A minibinder against a bacterial BolA/YrbA family protein

The surface covered by the binder lies on a bacterial BolA/YrbA family protein and spans a largely polar helix, a neighbouring strand of hydrophobic residues, and the loops around them. The binder is a helical protein of 85 residues. All structures and effects on binding described here are inferred by computation, not observed in experiments.

Target sequence: MAVFKESRSHRSLKDRSSCPVPMSHAALEARLVAAFPDSEIVLTDLVGDNDHWKARIVSPAFKGLPRVRQHQLVNRALADVLGGTLHALALETAAPAE

Starting binder sequence: SRIRRIFEEIRRRAYEVFGKERGDELLRRIRERAEELVREGKEEAAYQALEYILELLEEVRDPEDFELVDEVAELTFRYYANLFQ

Co-folded model of the target and the binder:
């Protein structure tokens, strides 16, 4: 959940669609597993607040790509869930060893 | 200093991939963030961020990736700044 972008949750139940809802560890991990099959995925809640995450992803989808492109693939897979904010998610990506 | 030396390596690689104009733009942003961290007493975080950015740049071959490199560099400074505090 973005600290400065959260609107008041008690304004109206009908207006909740404009507020991003933070994902649990399990939900975020499931999303990553679906987006990167046959991959090693370790998702860590860095401070225990469901707001600061580190994801380590080793995926065959990253073969031949520089890390900036690997990160792009992850950001695209998560854009519809995290609202596009990256200050709450640190990435460590690699292709699997030969 | 090790920070000045790594800036020179980043500049050389950025010029090689993106040319002088784009390379200077990237370097200006990177220098500003690194100097901010040093002023905050976080010199090790600045150095680690710069070293990681150089590693990323050495992998980049396509000048069309300039915006991705610029974006990832910003995230790298954010990551290392939080890692040391």
């Amino acid at each position: 959940m973005a600290v400065f972008k959260e609107s008041r949750s008690h304004r109206s139940l009908k207006d909740r669609s404009s507020c991003p809802v933070p994902m649990s560890h399990a939900a975020l991990e499931a999303r990553l597993v679906a987006a990167f099959p046959d991959s090693e995925i370790v998702l860590t809640d860095l401070v225990g607040d469901n707001d600061h995450w580190k994801a380590r992803i080793v995926s065959p989808a990253f073969k031949g790509l520089p890390r900036v492109r690997q990160h792009q693939l992850v950001n695209r897979a998560l854009a519809d869930v995290l609202g596009g904010t990256l200050h709450a998610l640190a990435l460590e990506t690699a292709a699997p060893a030969e | 200093s090790r920070i000045r030396r790594i800036f020179e390596e980043i500049r050389r690689r950025a010029y090689e991939v993106f040319g002088k104009e784009r390379g200077d733009e990237l370097l200006r942003r990177i220098r500003e963030r690194a100097e901010e961290l040093v002023r905050e007493g976080k010199e090790e975080a600045a150095y680690q961020a710069l070293e990681y950015i150089l590693e990323l740049l050495e992998e980049v071959r396509d000048p069309e990736d300039f915006e991705l490199v610029d974006e990832v560099a910003e995230l790298t400074f954010r990551y290392y700044a939080n890692l040391f505090q």

Each design makes a mutation in the best binder so far, called the reference, and is compared with it.

The first design makes L68->V in the binder's fourth helix. The contacts of the leucine are unknown, because the starting binder cannot be placed reliably on the target. The mutation is expected to enhance affinity and enters the reference. The valine rests against target V68, R69 and Q72, suggesting that a compact side chain lets the two helices settle together.

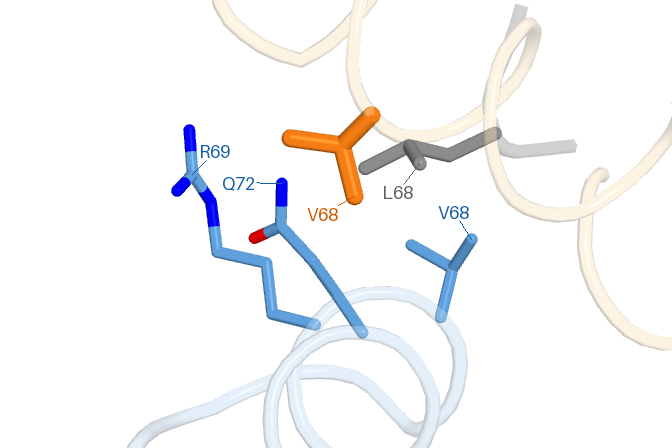
L68->V beside target V68, R69 and Q72, with the old side chain in gray, the new one in orange and target residues in blue. Only one of the repeated predictions is pictured each time, with dashes for its possible hydrogen bonds; the text goes by what most predictions agree on, which may be fewer bonds.

E59->L replaces a glutamate in the binder's third helix that lies against target R67, forms a salt bridge with it and hydrogen bonds to its backbone. The modelled interaction gets much weaker. No dependable binding arrangement emerges, probably because leucine can supply neither the charge nor the hydrogen bond.

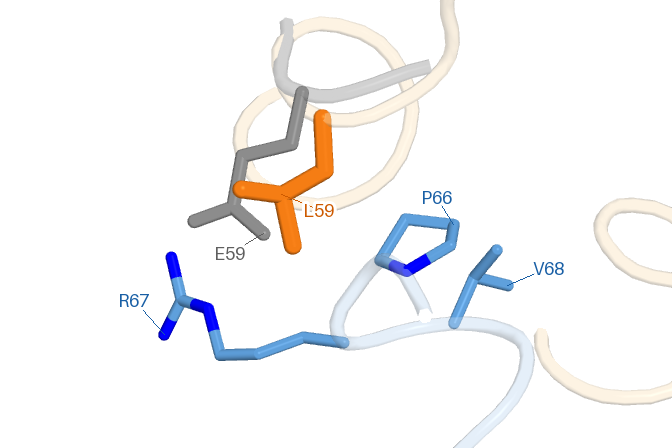
E59->L, overlaid on the reference pose, with target P66, R67 and V68.

V68->I enlarges the binder valine that touches target V68, R69 and Q72. This is predicted to be damaging, so valine stays. Isoleucine loses the contact with target R69, while binder E71 and V72 lose theirs with target Q72. Despite gains elsewhere, including a salt bridge from binder D62 to target R69, the extra bulk seems to disturb the fit between the helices.

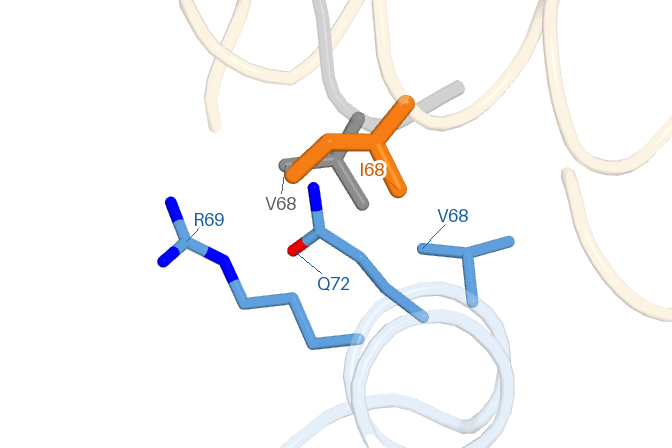
Binder V68->I with target V68, R69 and Q72.

In the third helix, L56->M alters a binder leucine nestled against target R67 and H71. The mutation is expected to reduce affinity. The binder's placement becomes uncertain, perhaps because flexible methionine reproduces the shape of leucine poorly.

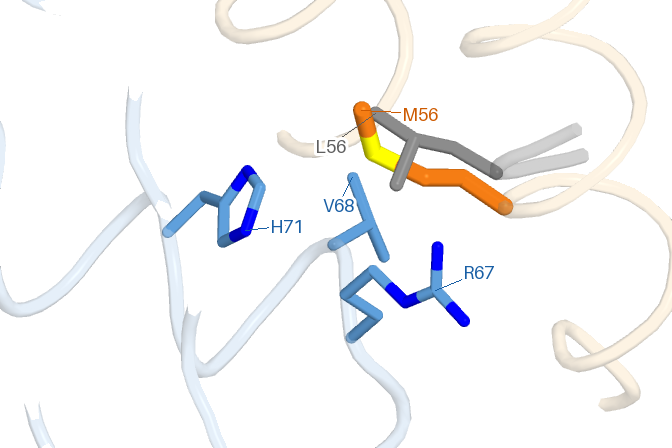
L56->M with target R67, V68 and H71.

D65->E lengthens a binder loop residue that forms a salt bridge with target R69. The modelled interaction weakens. Glutamate keeps the bridge and adds packing against that arginine, but the binder shifts, and its N82 loses hydrogen bonds to target H52 and H87. Accommodating the longer side chain may thus cost contacts far away.

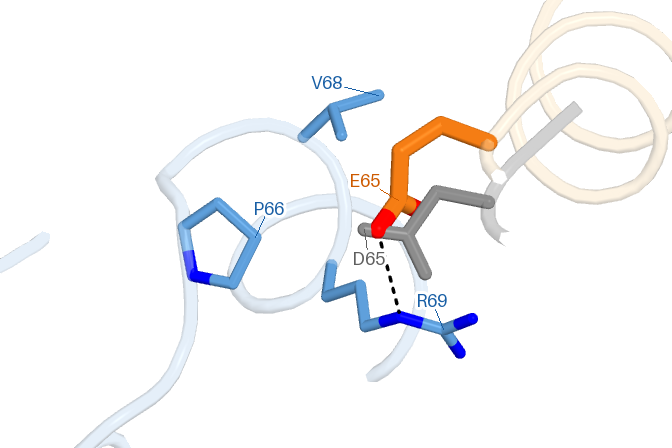
D65->E near target P66, V68 and R69.

Binder E71, in the fourth helix, hydrogen bonds to target Q72 and pairs with the charge of target R76. E71->P is predicted to be damaging. The variant has no well-defined position on the target. Proline removes the carboxylate and tends to distort helices, and either effect could be responsible.

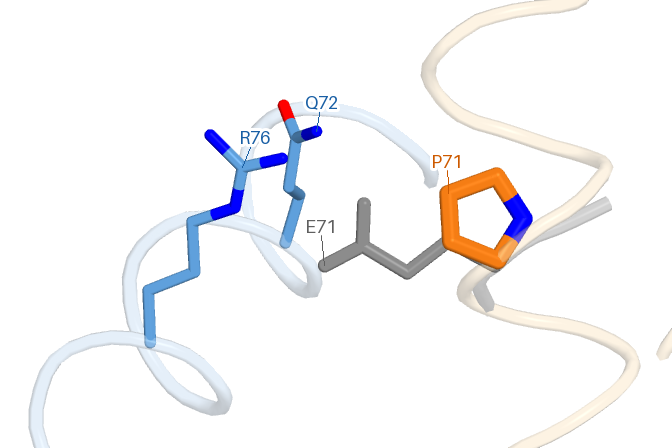
E71->P, superimposed on the reference pose, with target Q72 and R76.

L56->I returns to the binder leucine that meets target R67 and H71. A large reduction in affinity is expected. As with methionine, the complex cannot be modelled with confidence. Since isoleucine and leucine are isomers, the position appears to depend on shape as well as hydrophobicity.

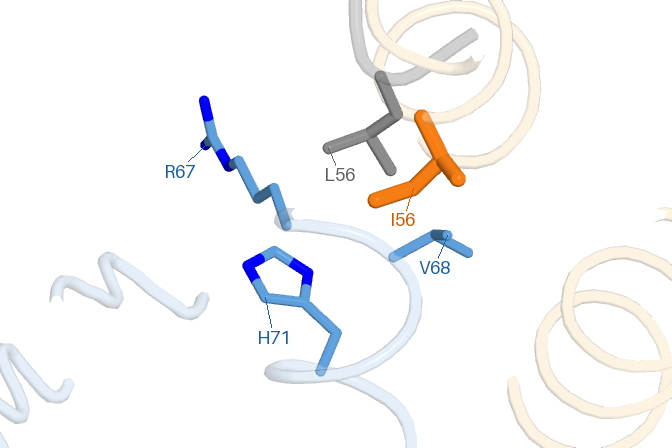
L56->I with target R67, V68 and H71.

V72->N puts an amide in the binder's fourth helix, where valine contacts target V68, H71 and Q72. The modelled interaction gets weaker. Asparagine hydrogen bonds to target H71 and the backbone of target V68, but among other rearrangements binder E71 loses its links to target Q72 and R76. The new bonds probably fail to repay those losses and the cost of removing water from an amide.

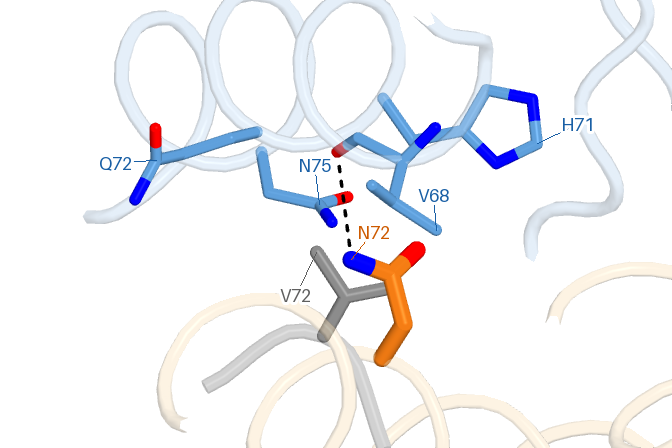
V72->N among target V68, H71, Q72 and N75.

E64->A trims a binder loop glutamate that only grazes target R69. The mutation is predicted to be tolerated, with no clear gain, and is not kept. Alanine is just as peripheral, which suggests that this charge contributes little.

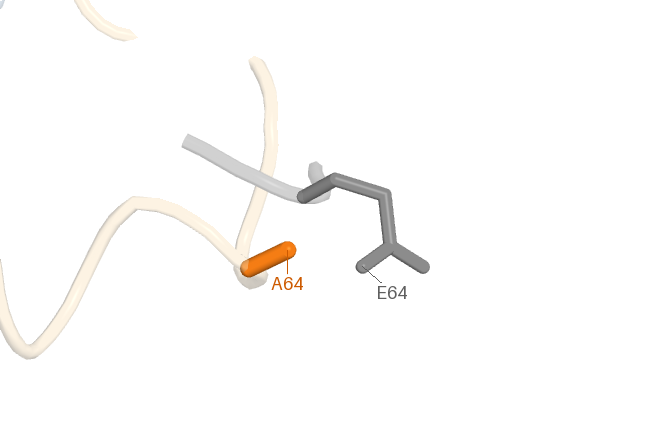
E64->A, with no target residue near enough to be drawn.

Y79->M replaces a tyrosine in the binder's fourth helix that hydrogen bonds to target N75 and touches target L82 and L89. It is expected to enhance affinity greatly, and the design becomes the reference. Methionine gives up the hydrogen bond but reaches target H87 and A88 as well as both leucines. A pliable, nonpolar chain probably fits this junction of loop and strand better than a rigid ring.

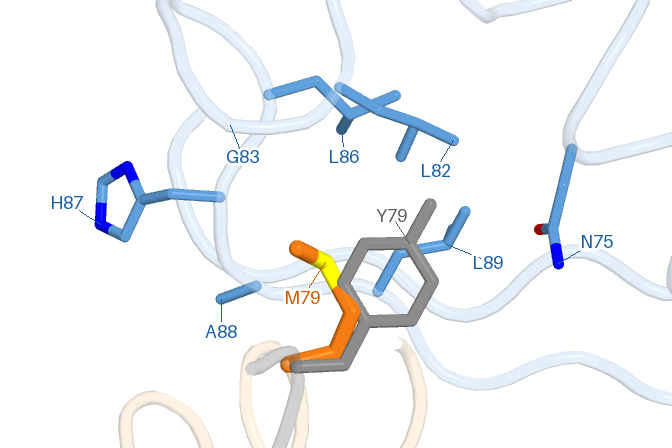
Y79->M with target N75, L82, H87, A88, L89 and their neighbours.

E55->G removes a side chain from the binder's third helix that leans on target R67 and forms a salt bridge with it. The modelled interaction gets stronger, and glycine is carried forward. The binder backbone now hydrogen bonds to that arginine. Glycine may allow a closer approach, but the contacts do not fully explain why this outweighs a lost salt bridge and glycine's low helix propensity.

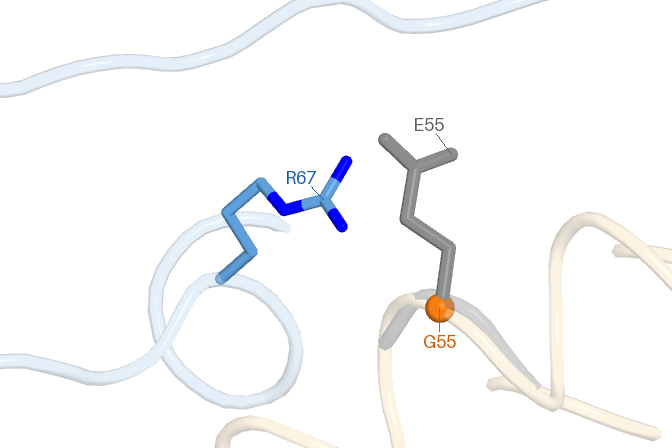
E55->G beside target R67.

L75->V shortens a residue of the binder's fourth helix that sits against target N75. The mutation is predicted to be advantageous and joins the reference. Valine preserves the contact, and binder E71 gains packing against target Q72, consistent with a snugger fit between the helices.

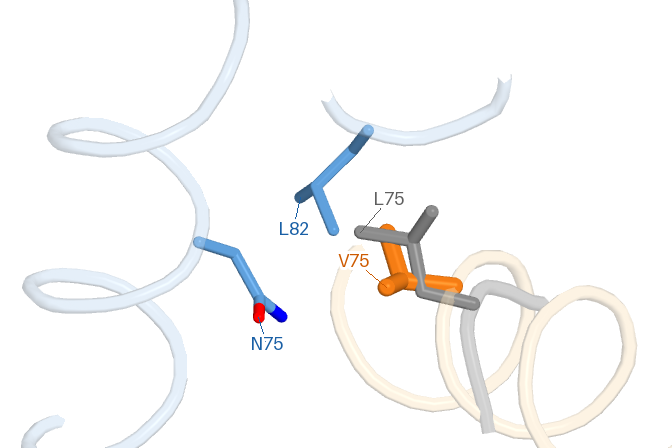
L75->V with target N75 and L82.

V75->R exchanges that valine, in contact with target N75, for a long, charged residue. This is expected to reduce affinity. Arginine touches target L82 as well as N75, but its bulk, or a charge beside a leucine, may offset the added contact.

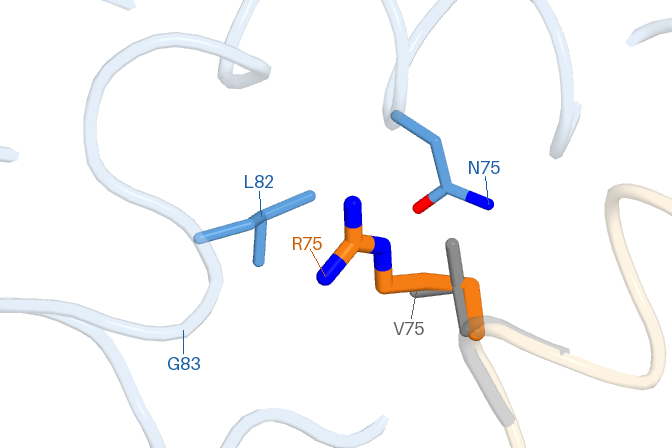
V75->R with target N75, L82 and G83.

D65->N neutralises the binder loop aspartate paired with target R69. The modelled interaction is essentially unchanged, and the reference keeps aspartate. A hydrogen bond replaces the salt bridge. Taken with the glutamate variant, this implies that length matters more here than charge.

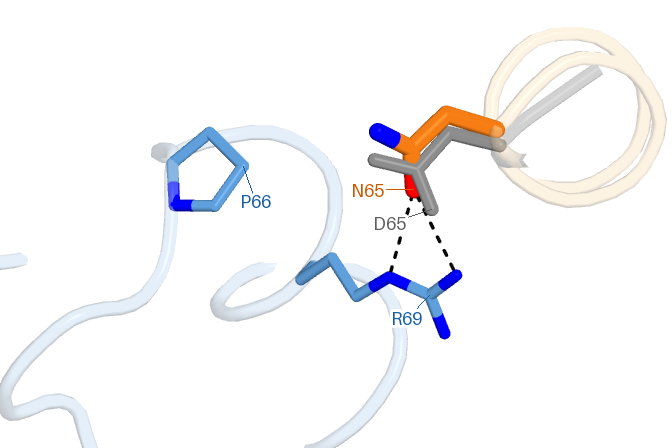
D65->N near target P66 and R69.

M79->N changes the binder methionine lying across target L82, H87, A88 and L89. It is predicted to be damaging. Asparagine retains only target L89, and a new hydrogen bond to that residue's backbone apparently cannot replace the broader packing.

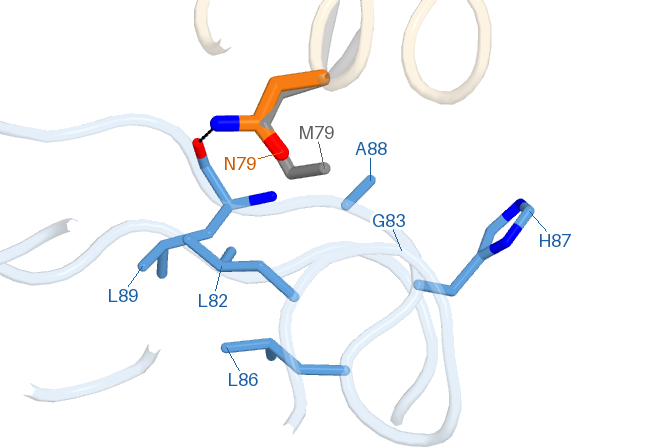
M79->N with target L82, G83 and L86 to L89.

M79->L places a branched side chain at the same site, where methionine meets target L82, H87, A88 and L89. The modelled interaction becomes weaker. Leucine keeps all these partners except A88, so methionine's reach and flexibility seem to matter beyond its nonpolar character.

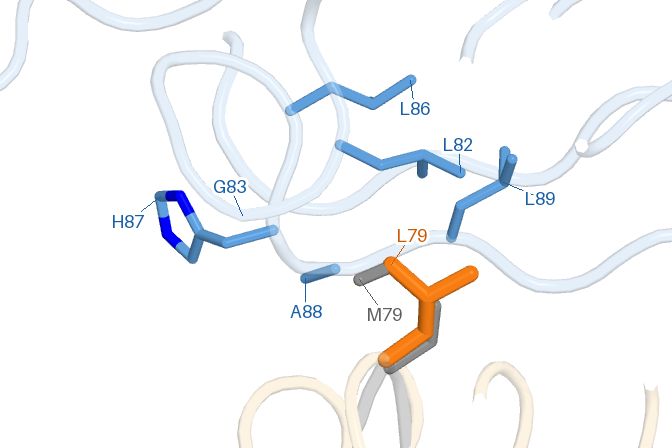
M79->L with target L82, G83 and L86 to L89.

The best design overall carries E55->G/L68->V/L75->V/Y79->M. It is predicted to bind far better than the starting binder, and its interface is modelled with confidence.

Final binder sequence: SRIRRIFEEIRRRAYEVFGKERGDELLRRIRERAEELVREGKEEAAYQALEYILGLLEEVRDPEDFEVVDEVAEVTFRMYANLFQ

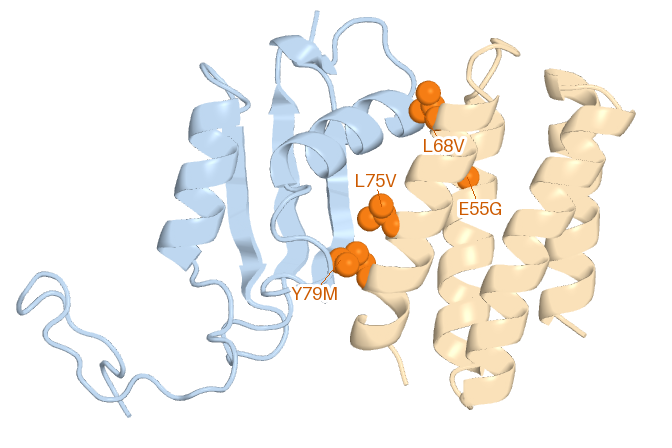
The final complex, with the target in pale blue, the binder in pale orange and the side chains that differ from the start as orange spheres.

Against the target helix, the predictions favor compact hydrophobic side chains, with valine at binder positions 68, 72 and 75 and leucine at 56. Polar contacts surround this packing. Binder E59 and E71 pair with target R67 and R76 respectively, while a short aspartate or asparagine at binder position 65 meets target R69. Glycine is preferred to glutamate at binder position 55. Where the target loop joins the strand, methionine is the best of the residues tried at binder position 79. Binder N82 and L83 extend the interface over this region, and binder Y52 hydrogen bonds to target H71 and L91, although these positions remain untested.

The predictions argue against larger side chains at binder positions 65, 68 and 75, reshaping L56, removing the carboxylate of E59, and placing proline at 71. They also disfavor trading nonpolar packing for hydrogen bonds at binder positions 72 and 79. On this surface, they favor side chains that fit without displacing the contacts of their neighbours.